A tryptophan sits in a loop just ahead of a helix on the bacterial ribonuclease VapC, at one edge of the surface explored here with a nanobody. Every structure and outcome below is a computational prediction, and none comes from an assay.

The target: MKVFFDASALVPLVYTRDQWHFTVRRHLALLGQGRPFTMVTSNWTLYEALTIVKRAGHHRVVELHRYAAKAMDIVAVNPAAESEALRRFVGWSDKTASVVDHANLLAALASGCDAILTFDADFLPIAQGTGIRVLGAR

The starting nanobody: QVQLVESGGGLVQAGGSLRLSCAASGSIADAAITGWYRQAPGKQRELVAAINNVDIIAYADSVKGRFTLSRDNAKNTVYLQMNSLKPEDTAVYYCNVEDGKEYWGQGTQVTVSS

The two are predicted to dock like this:
């Protein structure tokens, strides 16, 4: 099983005051039972999450960077995915997802991820019909 | 807000079976992790079984092969089928839902006599 983590799921891994800190850890514990799973994120997501956790202290930046390097597959948002994400963001006036959300969905699909772990409900409308499961979002 | 109602506890002979139910009233997020914990007298509360929104199920090692967690999405209900019960399974069993907040039932007593 491959699971893509967006920034809302990465930040609480190292930032204990994040409202999703305990929730993300319980998702990890459950995903780790029985079968192996692969943690995936994108380079864009990692850069965003590192920038966010710096507000909690530089130590958190070092911790998250080390965690991602050790435990995750980091995929690049390639030029084709970037162009398609922008096309969707500009063209889909009824969606509230950011251009980064679109890029992350495309990267997750291209990497063969079975699920996205996110606490951003904006993923739900753009994930419909793609076959990817959304963990975490309401 | 979510309210959880457990049922199905009771007294049973060793080797017997019980089926616990946890019905949720109110809205549960699609992200919810639902499951069962238990607490024996003088012990800490421990995980028994849990399921996420993509049907990944975790069991404690002490119950694996004997207990089965299942879900009825239409009824907003999870079940714990407990087979081959042992005196060591005697505890209060609690339903739990996690969806950014934790919700707990009041618990149901399971007593396994030898």
């Amino acid at each position: 099983m491959k699971v893509f983590f967006d920034a809302s799921a990465l930040v609480p891994l190292v930032y204990t005051r994040d409202q999703w800190h305990f929730t993300v850890r319980r998702h990890l514990a459950l995903l780790g039972q029985g079968r192996p799973f692969t943690m995936v994120t994108s380079n864009w997501t990692l850069y965003e999450a590192l920038t966010i956790v710096k507000r909690a202290g530089h130590h958190r930046v070092v911790e998250l960077h080390r965690y991602a390097a050790k435990a995750m597959d980091i995929v690049a948002v390639n030029p084709a995915a970037e162009s398609e994400a922008l096309r969707r963001f500009v063209g889909w006036s009824d969606k509230t997802a950011s251009v980064v959300d679109h890029a992350n969905l495309l990267a997750a699909l291209a990497s063969g991820c079975d699920a996205i772990l996110t606490f951003d409900a904006d993923f739900l409308p753009i994930a419909q019909g793609t076959g990817i499961r959304v963990l975490g979002a309401r | 807000q979510v309210q959880l109602v457990e049922s199905g506890g009771g007294l049973v002979q060793a080797g017997g079976s019980l089926r616990l139910s946890c019905a949720a009233s109110g809205s549960i997020a699609d992200a919810a992790i639902t499951g069962w914990y238990r607490q024996a007298p003088g012990k800490q509360r421990e995980l028994v079984a849990a399921i996420n929104n993509v049907d990944i199920i975790a069991y404690a090692d002490s119950v694996k092969g004997r207990f089965t967690l299942s879900r009825d999405n239409a009824k907003n209900t999870v079940y714990l089928q407990m087979n081959s019960l042992k005196p060591e399974d005697t505890a209060v069993y609690y339903c739990n839902v996690e969806d950014g907040k934790e919700y707990w039932g009041q618990g149901t007593q399971v007593t396994v006599s030898s």

Numbering runs sequentially along each chain, without an antibody scheme. All changes are in the nanobody, and each variant is compared with the template, the best design so far. The first template is the starting sequence, which cannot be placed on VapC with confidence.

## Positions 58 and 99

What does A58P/D99Q do, with a proline in CDR2 and one less charge in CDR3?

Result: It scores below the template. Neither design has a dependable placement, so contacts cannot explain the difference.

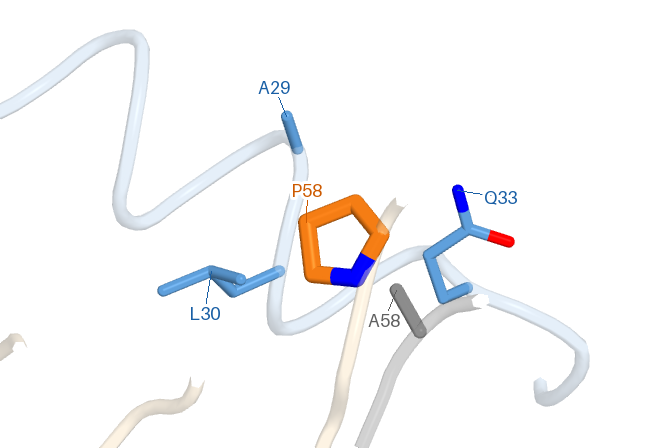
A58P near VapC's A29, L30 and Q33, with the old side chain gray, the new one orange and target residues blue. Throughout, dashed lines are the polar contacts of just the one model drawn; the text counts only contacts that most of the models share.

## Position 102

How does E102K, a charge reversal in CDR3, fare?

Result: Predicted binding is reduced. The nanobody's position remains uncertain, and the glutamate stays.

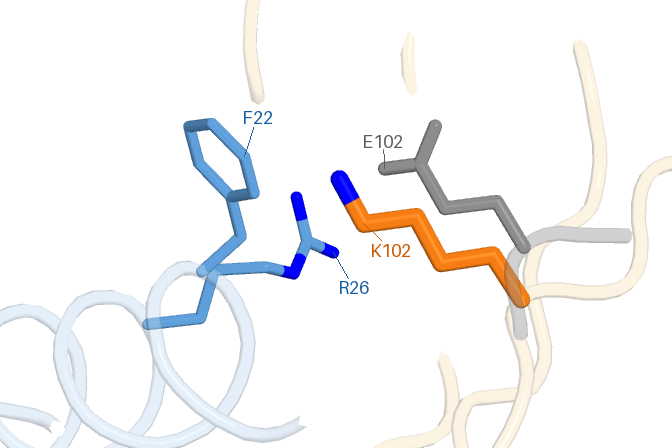
E102K with the target's F22 and R26.

## Position 59

What comes of Y59L, which trades an aromatic CDR2 side chain for an aliphatic one?

Result: The variant underperforms in silico, again with no reliable interface to inspect.

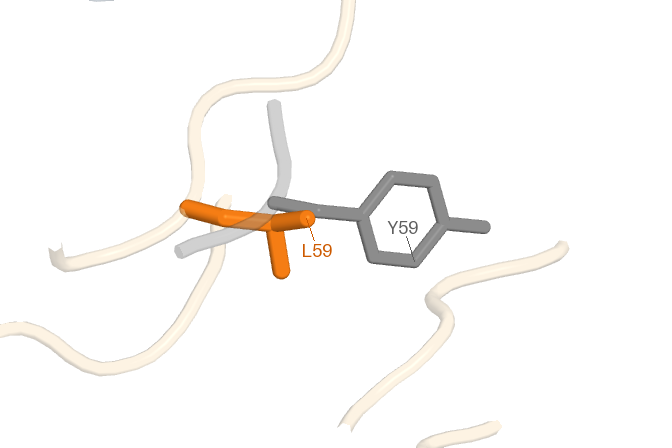
Y59L, with no target residue close enough to draw.

## Positions 52 and 98

What about N52R/E98T, which adds a positive charge to CDR2 and removes a negative one from CDR3?

Result: The pair is expected to hurt. The complex is still ill defined, and the two effects cannot be separated.

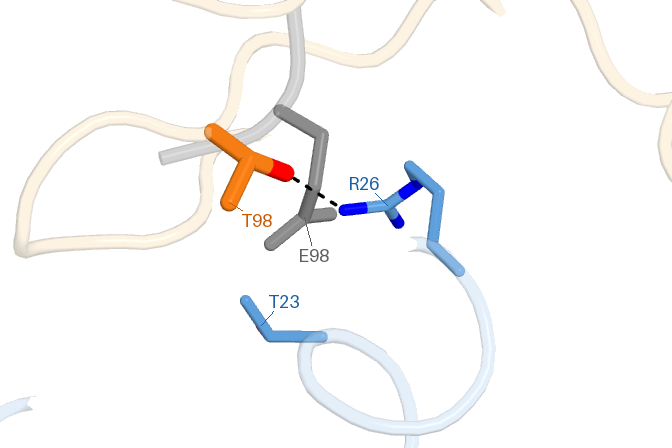
E98T with the target's T23 and R26.

## Positions 29 and 100

How does A29L/G100S do, with larger side chains in CDR1 and CDR3?

Result: It scores below the template, and no trustworthy placement emerges to show why. The starting sequence remains the template.

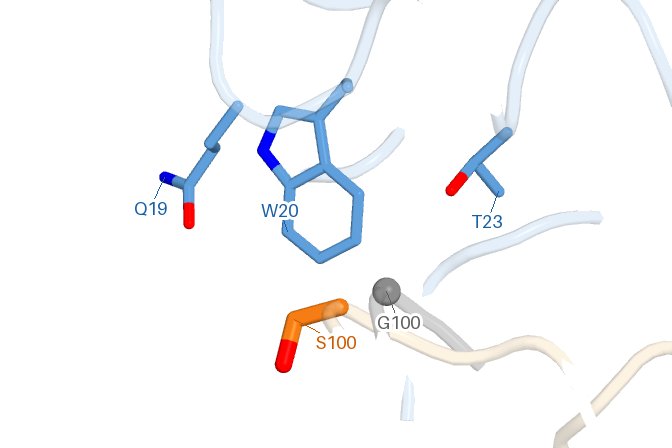
G100S with the target's Q19, W20 and T23.

## Position 52

What happens when N52L puts a hydrophobic side chain in CDR2?

Result: Predicted binding is greatly improved. The nanobody now settles into a defined position, with L52 against L30 and L31 on the VapC helix. Leucine can bury these greasy side chains without stranding a polar group, which probably explains its advantage over asparagine. N52L enters the template.

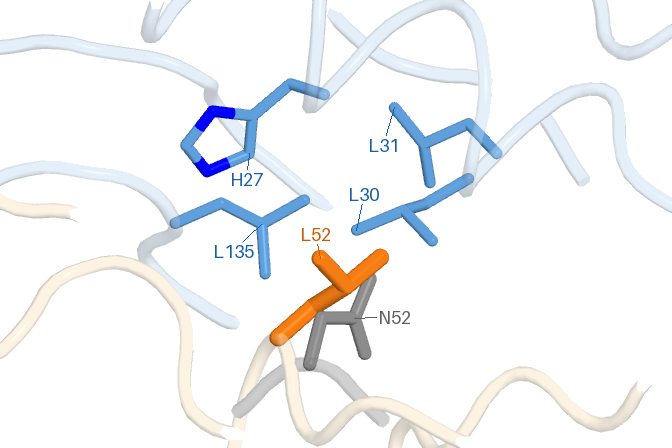
N52L with the target's H27, L30, L31 and L135.

## Positions 32 and 56

What does A32P/I56L do, with a proline in CDR1 and a shifted side-chain branch in CDR2?

Result: The variant outperforms the template in silico. Alanine 32 touches the target's G136, while proline reaches T23 as well. L56 keeps isoleucine's contacts with VapC's M1 and L135 but loses R133, which the nanobody's N53 now touches. Proline may brace the loop, though the gain belongs to the pair. Both changes carry forward.

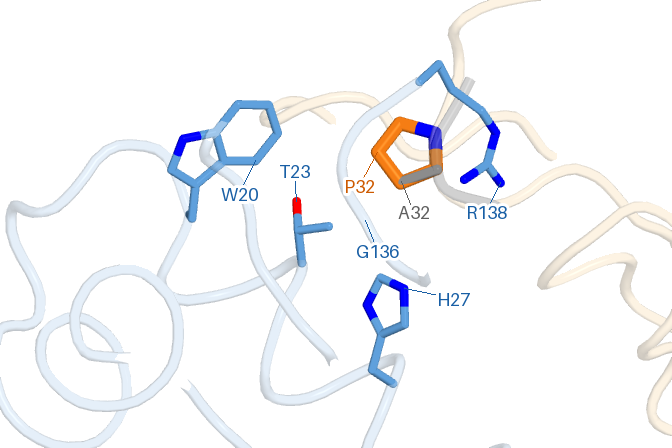
A32P with the target's W20, T23, H27, G136 and R138.

## Serine at 32, isoleucine at 56

How does P32S/L56I compare?

Result: It scores far below the template. S32 retains the target's G136 but loses T23, and I56 touches only M1. Hydrogen bonds also disappear, from the nanobody's N53 to the V134 backbone and from its G100 backbone to T23. Its D30 and D55 gain salt bridges to R138 and R133, and its A58 meets Q33, but these evidently do not compensate.

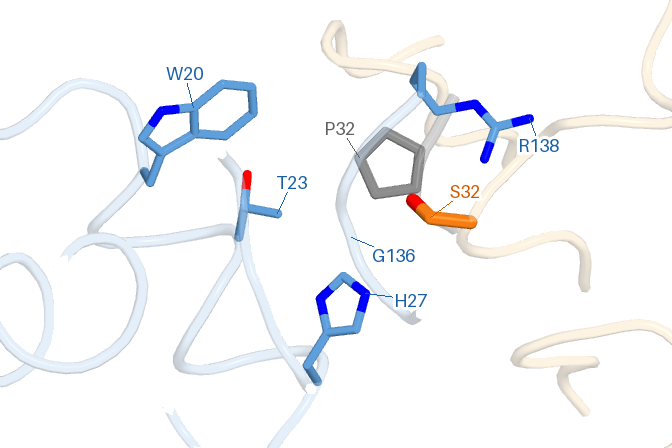
P32S with the target's W20, T23, H27, G136 and R138.

## Positions 32 and 33

What follows from P32L/I33G, which enlarges one CDR1 side chain and removes its neighbor's?

Result: The pair is predicted to be severely damaging, and the placement becomes unreliable. In the template, I33 lies along R26, H27 and L30 of the VapC helix. Glycine has nothing to cover that surface with, although its share of the loss is unknown.

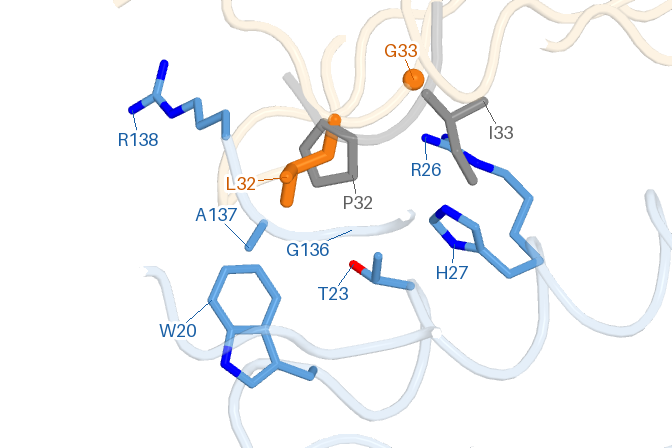
P32L/I33G with the target's W20, T23, R26, H27 and G136 to R138.

## Leucine at 32

What does P32L do alone?

Result: Predicted binding is sharply reduced. Leucine keeps the target's G136 and reaches W20 and F119, but gives up T23. The nanobody's G100 also loses its backbone hydrogen bond to T23, while E98 gains a salt bridge to R26. The extra bulk may nudge CDR3 out of position, at a cost the new contacts do not repay.

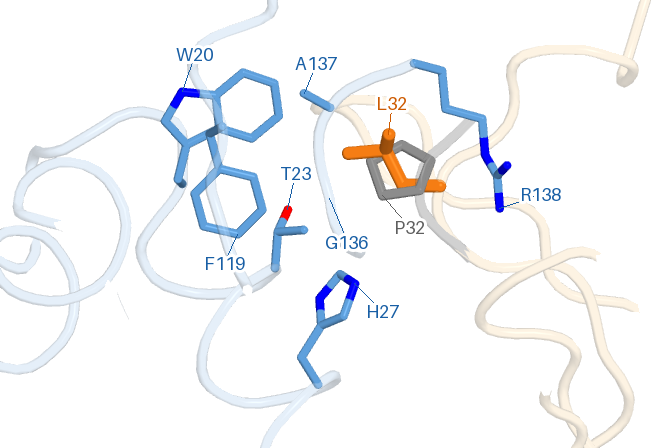
P32L with target residues including W20, T23, F119 and G136.

## Position 98

How does E98P, a proline in CDR3, fare?

Result: It is expected to hurt badly, and the complex is no longer well defined. The template's E98 rests against the target's T23 and hydrogen bonds to it. Proline lacks that polar side chain and may also distort the backbone leading into the loop.

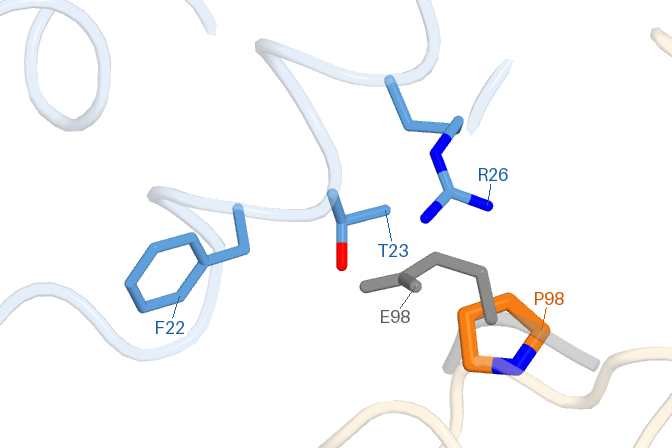
E98P laid onto the earlier design's pose, with the target's F22, T23 and R26.

## Positions 56 and 57

What comes of L56I/I57K, which restores one CDR2 isoleucine and swaps the next for lysine?

Result: The variant scores above the template. I56 touches the target's R133 as well as M1 and L135, and the nanobody's D55 also comes to rest against R133. Position 57 has no lasting target contact as either residue. Lysine may suit an exposed spot better, but neither change can be credited alone. Both join the template.

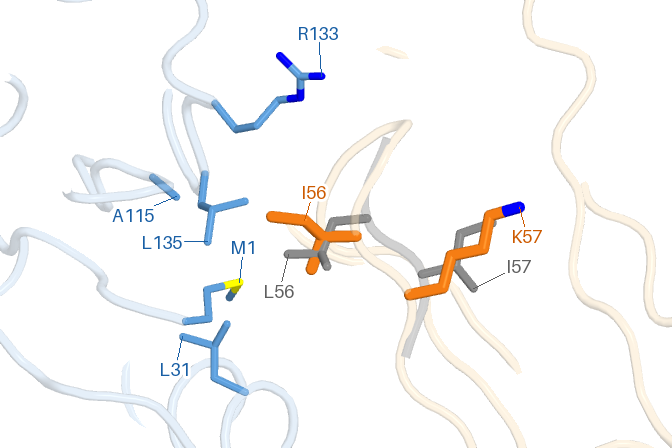
L56I/I57K with the target's M1, L31, A115, R133 and L135.

## Isoleucine at 32, leucine at 56

What is the effect of P32I/I56L?

Result: It underperforms by a wide margin in silico. I32 keeps the target's T23 and G136 and adds W20, while L56 lets go of R133. In CDR3, D99 loses its salt bridge to R138 and G100 its hydrogen bond to T23. Touching T23 from position 32 is apparently not enough to hold that loop in place.

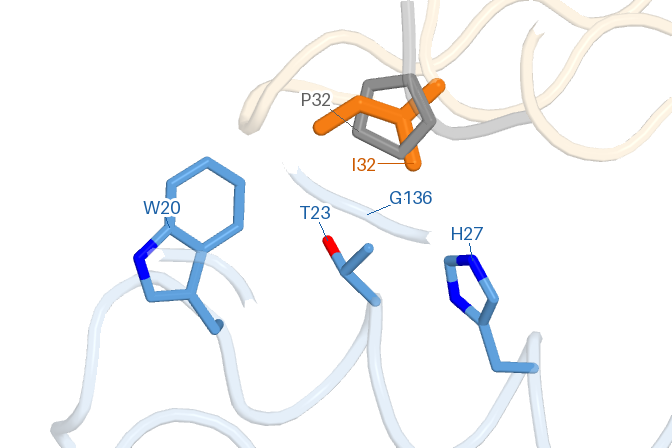
P32I with the target's W20, T23, H27 and G136.

## Positions 32 and 53

How does P32L/N53F do, with larger hydrophobic residues in CDR1 and CDR2?

Result: Predicted binding is much reduced, leaving no dependable placement. The template's N53 touches the target's L135 and hydrogen bonds to the backbone of V134, a bond a phenyl ring cannot make. However, P32L is costly alone, so the effect of N53F remains unclear.

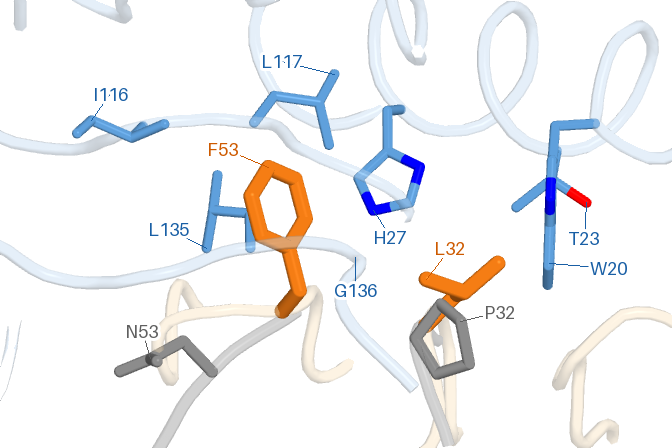
P32L/N53F laid onto the earlier design's pose, with target residues including W20, T23, L135 and G136.

## Glutamine at 32

What happens with P32Q, a long polar side chain in CDR1?

Result: The change is predicted to be highly damaging. Glutamine gains a hydrogen bond to the backbone of VapC's G136, but loses contact with T23, and the bond from the nanobody's G100 to T23 goes too. Since small, bulky and polar replacements all disrupt that bond, proline's rigid shape probably matters more than size or polarity alone.

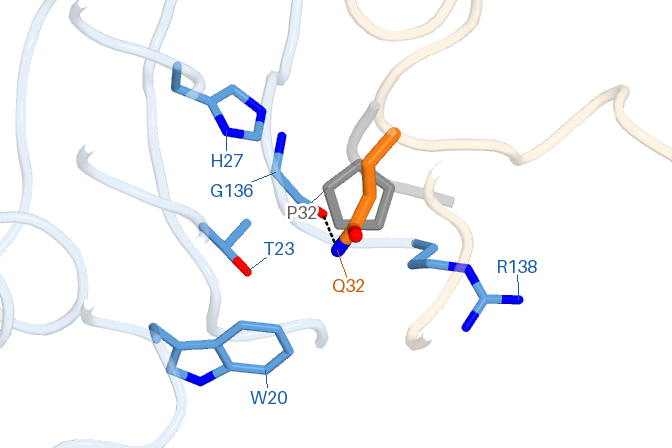
P32Q with the target's W20, T23, H27, G136 and R138.

## Position 57

What does K57Y, an aromatic ring in CDR2, do?

Result: It scores below the template. Y57 gains a hydrogen bond from its backbone to the target's R35, where lysine has no lasting contact. The contacts do not explain the decline, and K57 stays.

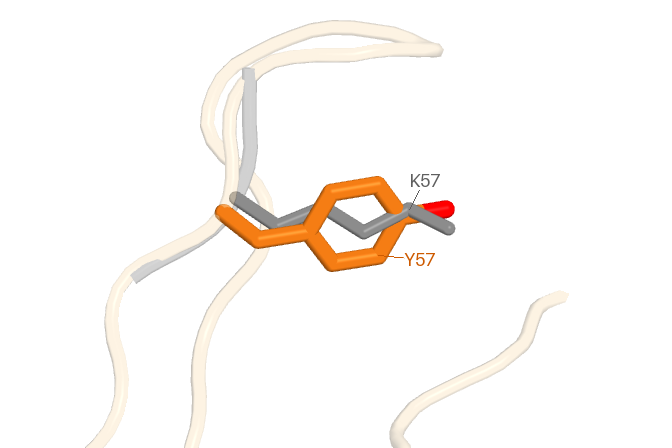
K57Y, with no target residue close enough to draw.

## What VapC asks of a binder

The best design overall carries A32P/N52L/I57K. It scores far above the start and has a confidently predicted interface.

Its sequence: QVQLVESGGGLVQAGGSLRLSCAASGSIADAPITGWYRQAPGKQRELVAAILNVDIKAYADSVKGRFTLSRDNAKNTVYLQMNSLKPEDTAVYYCNVEDGKEYWGQGTQVTVSS

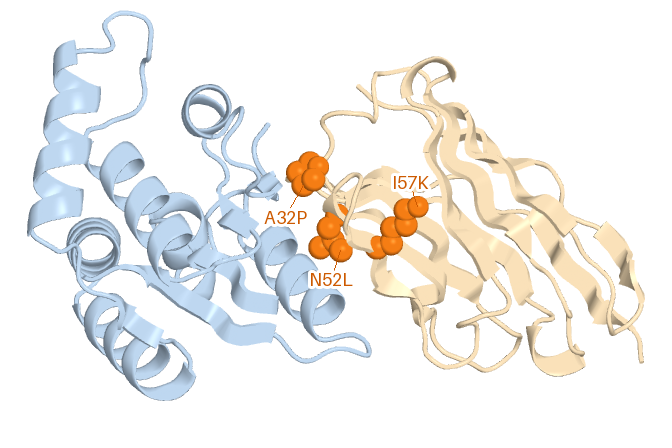
The final complex, with VapC pale blue, the nanobody pale orange and side chains that differ from the start as orange spheres.

The predictions favor hydrophobic cover for the VapC helix. The nanobody's L52, the clearest single gain, meets H27, L30 and L31, while I33, A50, A58 and framework L47 gather around L30. Along the target's strand from R133 to L135, the favored design has isoleucine at 56, asparagine at 53 to bond with the V134 backbone, and aspartate at 55 to pair with R133. Lysine is preferred to tyrosine at neighboring position 57.

CDR3 supplies the polar side of the modelled interface. E98 and the G100 backbone hydrogen bond to the target's T23, N96 and E102 engage R26, and D99 pairs with R138. This argues for keeping the acidic side chains and avoiding proline at 98.

At position 32, the predictions favor a compact, rigid proline between VapC's T23 and G136. They disfavor larger residues that reach for W20, and new contacts that come at the expense of CDR3's hold on T23.